A nanobody against ribosomal-protein-alanine acetyltransferase

The target is ribosomal-protein-alanine acetyltransferase from Methanosarcinaceae, possibly a single domain of it: MIRKAKFSDLKEILEIERMSFPNPWPEGIFYSFTGHPGFVVYQTEKNITGYLIIFVVNSYAHLANIAVHPHHRRQGIGSVLIRWSIEYAARRGLKAIFLEVRENSTQVQEFYRRYGFSVRGRIRNYYPDDNALVMERKVNNK

The binder begins as this nanobody: QVQLVESGGGLVQVGGSLRLSCVVSGSVFNLFLMGWYRQAPGKRREMVADIILDVLTNYAGSVKGRFTISRDNAKKTSYLQMNNVKPEDTGVYYCRLYTYLDYWGQGTQVTVSS

Modelled complex:
């Protein structure tokens, strides 16, 4: 079940963030965006098992962060989150969603391709130990 | 803590060229959108150019073909190359950075003289 993030979720979100990324976002960033309509969690019964942050800039969306708890991966949670982000952008009449993904993370790239993202560019040394691919999904309004 | 500092403004003759720079200082997590806006006396601030993640550039119709935006992510800098300038290009030029928050510089004056 997807819902807006609350301050009481932040402890679990930060645990997922630390387990998912070698350079996790600071707590203050999550705190400052709590309540933002683009900051949502996936809740399984009483636990937070995934989250995302998506922003609107001009006519575009930026999917800035998305993670699924490592012990709950391969249960379709990532698919629910990415579909939600596409609908979020469509409801707002946006032209496209942009994201960055590690060049060496081919499974994550293939996940995004299944949801209509394609590579539009490359940023060298965007991560401390890797390049980023910039992926774009064009958005059809409904 | 995050600051945007423009430089390179000044007086330029009609048909001349000028290059603006905007340096981002402080801690940011990404450089999603970097842009340039301008404000002529008595007018609203308008978009001149922006660049998203080094892959998508947009230009106002009045500057397309004459101005070029670029960025250097390692230096956290955006550039606006202004070529074949016209009197209507006169104004204060502001750089913009959008990441999770929207940041603006204090502006740099560009004056096109005949």
């Amino acid at each position: 079940m997807i819902r807006k993030a609350k301050f009481s979720d932040l402890k679990e979100i930060l645990e997922i963030e630390r387990m998912s990324f070698p350079n996790p976002w600071p707590e203050g960033i999550f705190y400052s965006f709590t309540g933002h309509p683009g900051f949502v969690v996936y809740q399984t019964e009483k636990n937070i098992t995934g989250y995302l942050i998506i922003f609107v800039v001009n006519s575009y969306a930026h999917l800035a962060n998305i993670a699924v708890h490592p012990h709950h991966r391969r249960q379709g949670i990532g698919s629910v989150l990415i579909r939600w982000s596409i609908e979020y952008a469509a409801r707002r009449g946006l032209k496209a969603i942009f994201l960055e993904v590690r060049e060496n993370s081919t499974q994550v790239q293939e996940f995004y391709r299944r949801y209509g993202f394609s590579v539009r560019g490359r940023i060298r040394n965007y991560y401390p130990d890797d390049n980023a691919l910039v992926m774009e999904r064009k958005v059809n309004n409904k | 803590q995050v600051q945007l500092v423009e430089s390179g403004g000044g007086l330029v003759q009609v048909g001349g060229s000028l290059r603006l720079s905007c340096v981002v200082s402080g801690s940011v997590f990404n450089l999603f959108l970097m842009g340039w806006y301008r404000q002529a006396p008595g007018k609203r601030r308008e978009m001149v150019a922006d660049i998203i993640l080094d892959v998508l550039t947009n230009y106002a119709g009045s500057v397309k073909g004459r101005f070029t935006i670029s960025r250097d992510n390692a230096k956290k800098t955006s550039y606006l190359q202004m070529n074949n300038v016209k009197p209507e290009d006169t104004g204060v030029y502001y750089c913009r950075l959008y990441t999770y928050l929207d940041y603006w510089g204090q502006g740099t004056q560009v004056t096109v003289s005949s």

The site is largely hydrophobic. On the target, W25, I29 and F33 form a patch in and near a helix, while strands present F55, V57, Y60, F98 and V134 alongside the charged E100 and R120. The binder meets the helical patch with F29 of CDR1 and Y100 of CDR3, and covers the strands with F32, L33, Y98 and the CDR2 residues I52, L53, V55 and L56. Numbering is sequential along each chain and follows no antibody scheme. Every structure and outcome here is computed, and none is measured.

The first variant, F29N, scores about level with the starting design. Asparagine keeps the phenylalanine's contacts with target W25 and I29 and adds a backbone hydrogen bond to W25. Elsewhere, binder D50 loses its hydrogen bond to target N58, among other shifts, so gains and losses may cancel. The change is not kept.

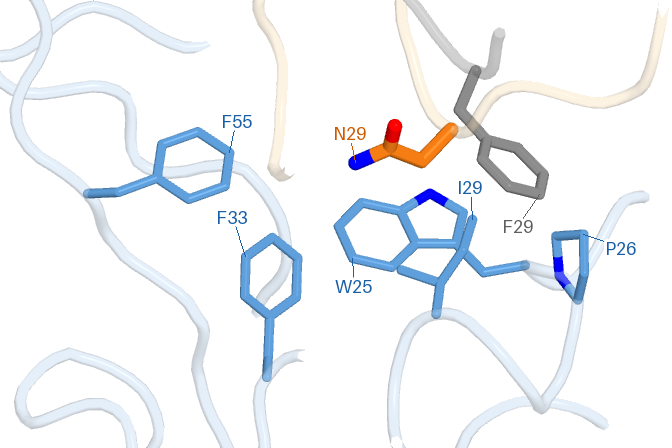
F29N near target W25, I29 and F33, with the old side chain in gray, the new one in orange and target residues in blue. Dashes in these pictures mark polar contacts in a single prediction; the discussion ignores those that don't recur across predictions.

L56I is predicted to be tolerated, with no real gain. Leucine touches target Y60 and F98, whereas its isomer reaches only F98, which suggests that the Y60 contact is dispensable here. The working design remains the starting sequence.

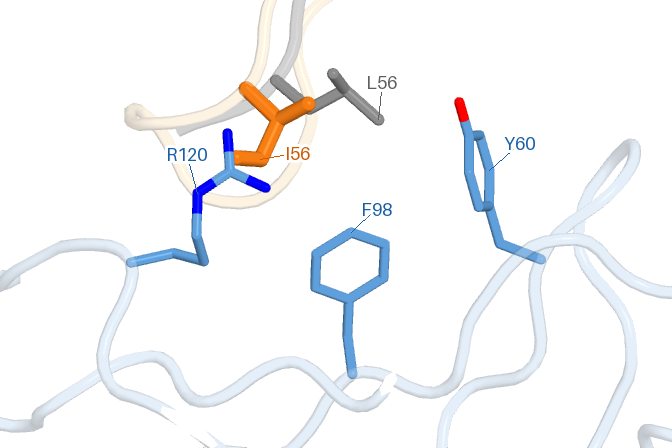
L56I beside target Y60, F98 and R120.

Pairing F32Q with Y100W is computed to be highly unfavorable. Binder F32 originally lies against target V57, H62 and F98, and binder Y100 against target I29, F33 and F55. The variant cannot be placed reliably on the target. A polar amide may be a poor substitute for the F32 ring, but either change could be responsible, and both are dropped.

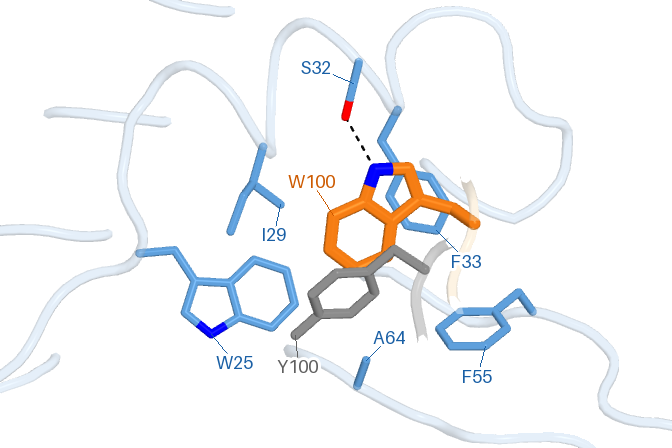
Y100W with target I29, F33 and F55.

The T99N variant scores above the working design and replaces it. Threonine only grazes target F55, and asparagine brushes both F55 and F33. Binder F29 now also reaches target F33, and framework residue N73 meets target I123, although some contacts disappear, including the hydrogen bond from binder D50. With so little direct contact at position 99, the benefit may come from how neighboring residues settle.

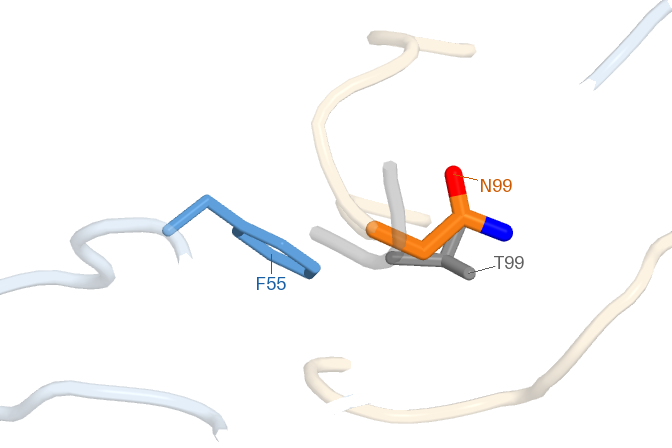
T99N next to target F55.

N30S and Y98E together are predicted to be advantageous. Binder position 30 remains in only light contact, now with target F55 and H62. Glutamate at 98 keeps the tyrosine's contact with target V57 but gives up F55, which binder F29 and F32 now reach. Binder I52 also regains target Y60. Smaller side chains may let the CDR1 rings move in, though neither change can be credited alone. Both join T99N in the working design.

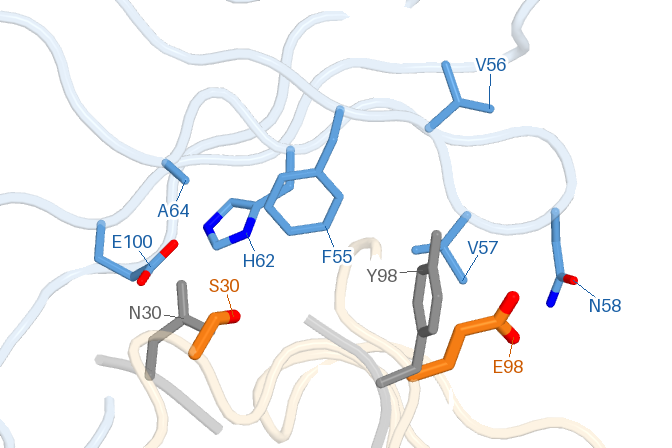
Y98E and N30S among target F55, V57 and H62.

V55I scores below this working design and is set aside. Isoleucine touches the same target residues as valine, namely F98, R120 and V134, so the contacts do not explain the decline.

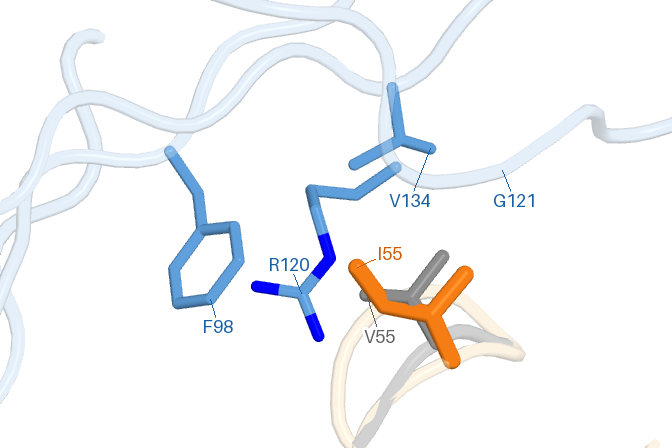
V55I facing target F98, R120 and V134.

L53R is predicted to be severely damaging. Leucine rests against target F98, E100 and V134. Arginine forms a salt bridge with E100 and reaches I123, but leaves F98, while binder F32 loses target F55. A charged group must shed water to enter an interface, and the salt bridge may not repay that cost and the lost packing. Leucine stays.

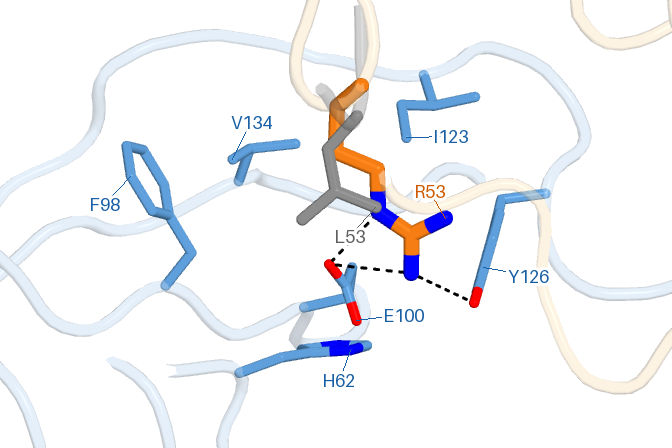
L53R with target F98, E100, I123 and V134.

The combination of N99L and Y100W is computed to be unfavorable. Leucine contacts target F55 as asparagine does, while tryptophan retains target F33 and H36 but lacks the tyrosine's contact with F55. Binder F32 also leaves target F55, and binder I52 and L53 leave target F98. The added bulk may disturb how the nanobody sits, and neither change is retained.

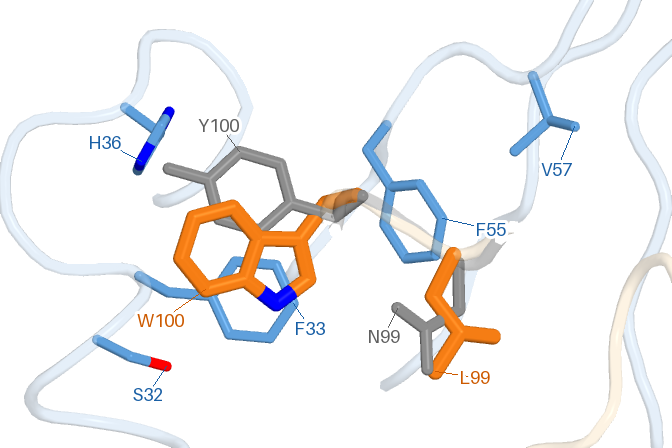
Y100W and N99L near target F33, H36 and F55.

With F29P and L53F, the variant scores below the working design. Proline holds target W25 and I29 but falls short of F33 and F55. Phenylalanine at 53 exchanges target F98 for I123. Each change gives up contact with target aromatic rings, so either could account for the result. The pair is discarded.

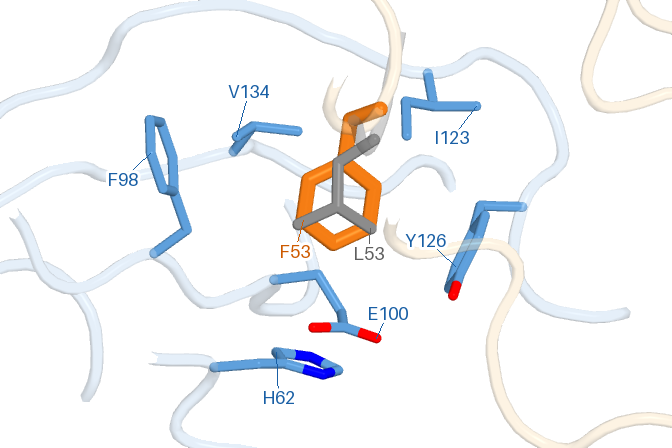
L53F beside target F98, E100 and I123.

Making D54F and E98F together is predicted to be very damaging. The new rings find no new partners: position 54 still touches target I123, and position 98 target V57. Meanwhile binder F29, F32 and N99 all lose target F55, a plausible cause of the drop. The working design keeps both acidic residues.

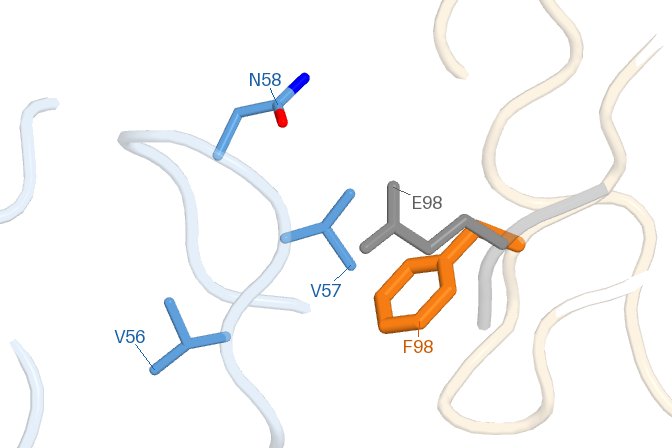
E98F alongside target V56, V57 and N58.

L53V scores far below the working design and is rejected. The shorter valine retains target F98 and V134 but no longer reaches E100. Of the side chains tried here, only leucine spans all three, suggesting that length and shape matter beyond simple hydrophobicity.

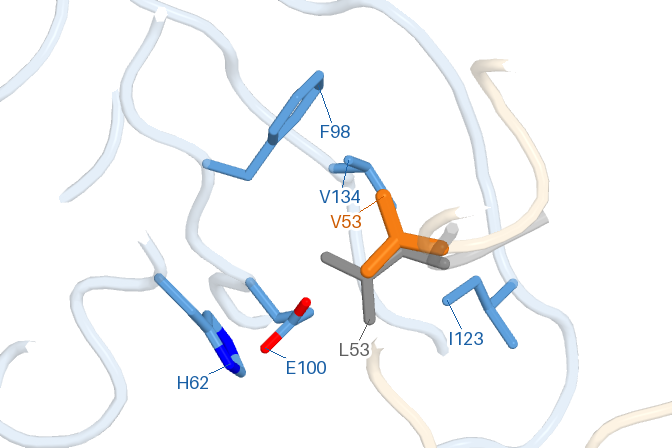
L53V near target F98, E100 and V134.

L33W with Y100L is computed to be strongly unfavorable. In the working design, binder L33 touches target V57, and binder Y100 meets target F33, H36 and F55. The variant has no dependable predicted placement, so its contacts cannot be read. Crowding at 33 and loss of the ring at 100 are both possible causes, and neither change goes forward.

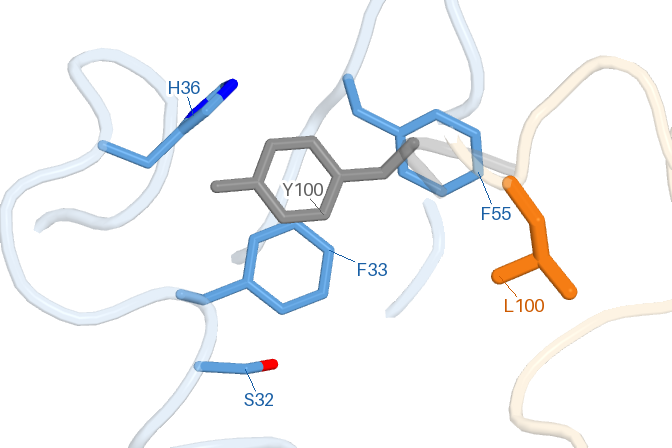
Y100L, with the variant laid onto the earlier design's pose, near target F33, H36 and F55.

For V55P plus L56I, the prediction is heavily damaging. Valine's contacts with target F98, R120 and V134 vanish, and proline makes no lasting ones. Isoleucine at 56 takes up target F98 and R120 in place of Y60, the nanobody shifts, and binder F29 and F32 come away from target F55. Since L56I alone is tolerated in the starting design, proline and its constrained backbone are the likelier cause, although the background differs. Both are left out.

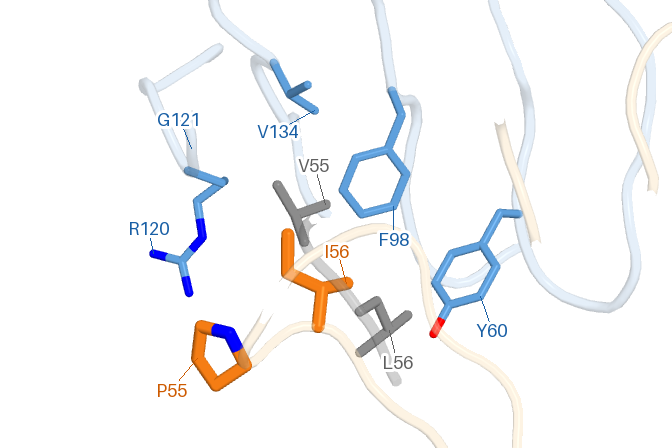
L56I and V55P with target Y60, F98, R120 and V134.

The variant carrying F29W and V55M scores far below the working design. Tryptophan keeps all the phenylalanine's partners and adds target A64. Methionine, however, loses target F98, as do binder I52 and L53. Loosening CDR2 from that ring may outweigh the added contact, but the two changes cannot be separated, and neither is adopted.

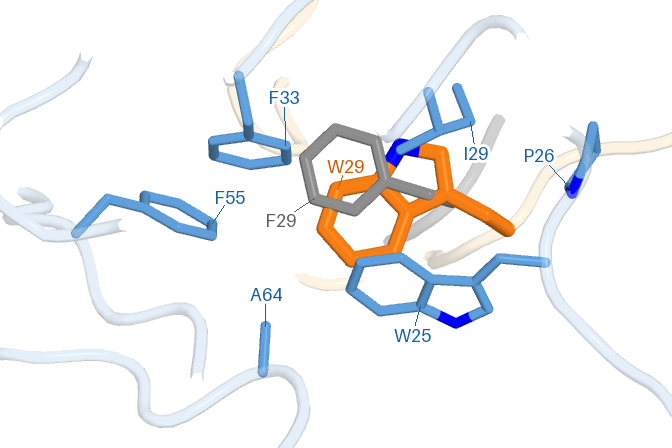
F29W among target W25, I29, F33, F55 and A64.

F29H combined with F32N is predicted to be highly damaging. Between them, the two phenylalanines cover the target from W25 and I29 across F55 to F98. With polar replacements, no reliable bound arrangement emerges. The earlier tolerance of F29N points tentatively to position 32, though binder F29 has gained contacts since then. Both rings remain.

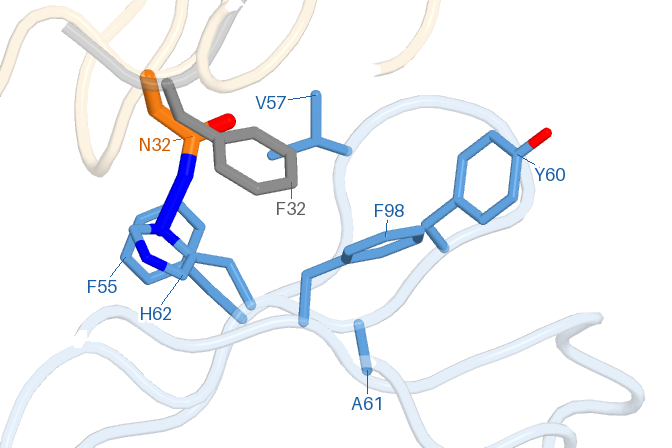
F32N facing target F55, V57, H62 and F98.

V55T is computed to be very unfavorable and is not kept. Threonine has nearly the shape of valine, with a hydroxyl in place of a methyl. It retains target R120 and V134 but loses F98, as does binder L53, and binder N99 leaves target F55. This spot appears to need a nonpolar surface.

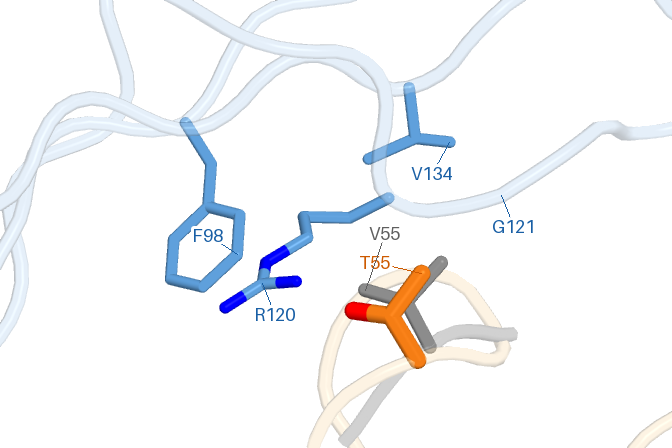
V55T beside target F98, R120 and V134.

The best design overall carries N30S, Y98E and T99N: QVQLVESGGGLVQVGGSLRLSCVVSGSVFSLFLMGWYRQAPGKRREMVADIILDVLTNYAGSVKGRFTISRDNAKKTSYLQMNNVKPEDTGVYYCRLENYLDYWGQGTQVTVSS

It scores far above the starting design, and its interface is predicted with moderate confidence.

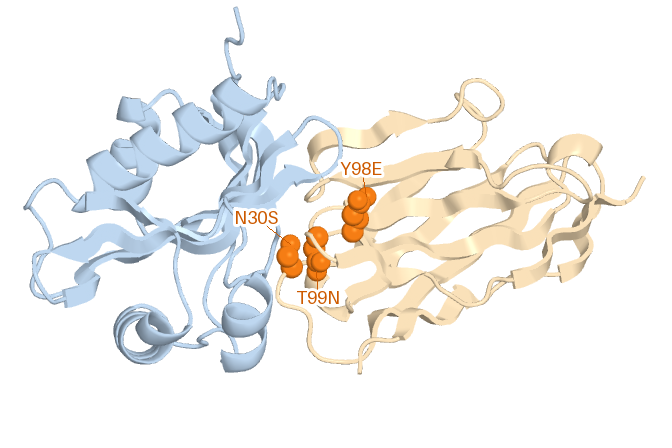
The whole final complex, with the target in pale blue, the binder in pale orange and side chains that differ from the start as orange spheres.

For this target, the predictions favor a binder that gathers aromatic rings around target F55 and aliphatic side chains around target F98. Binder F29, F32 and Y100 supply the rings, with F29 and Y100 also reaching the helix. Position 29 accepts asparagine in the starting design, whereas every variant altering 32 or 100 scores lower, always with a second change present. Nearby, the favored residues are polar: asparagine at 99, and serine at 30 together with glutamate at 98.

In CDR2, the predictions favor leucine at 53 and valine at 55, where even close relatives score lower, while position 56 accepts leucine or isoleucine in the starting design. They argue against arginine or a shorter side chain at 53, a larger or polar one at 55, and new contacts that come at the expense of those with target F55 or F98.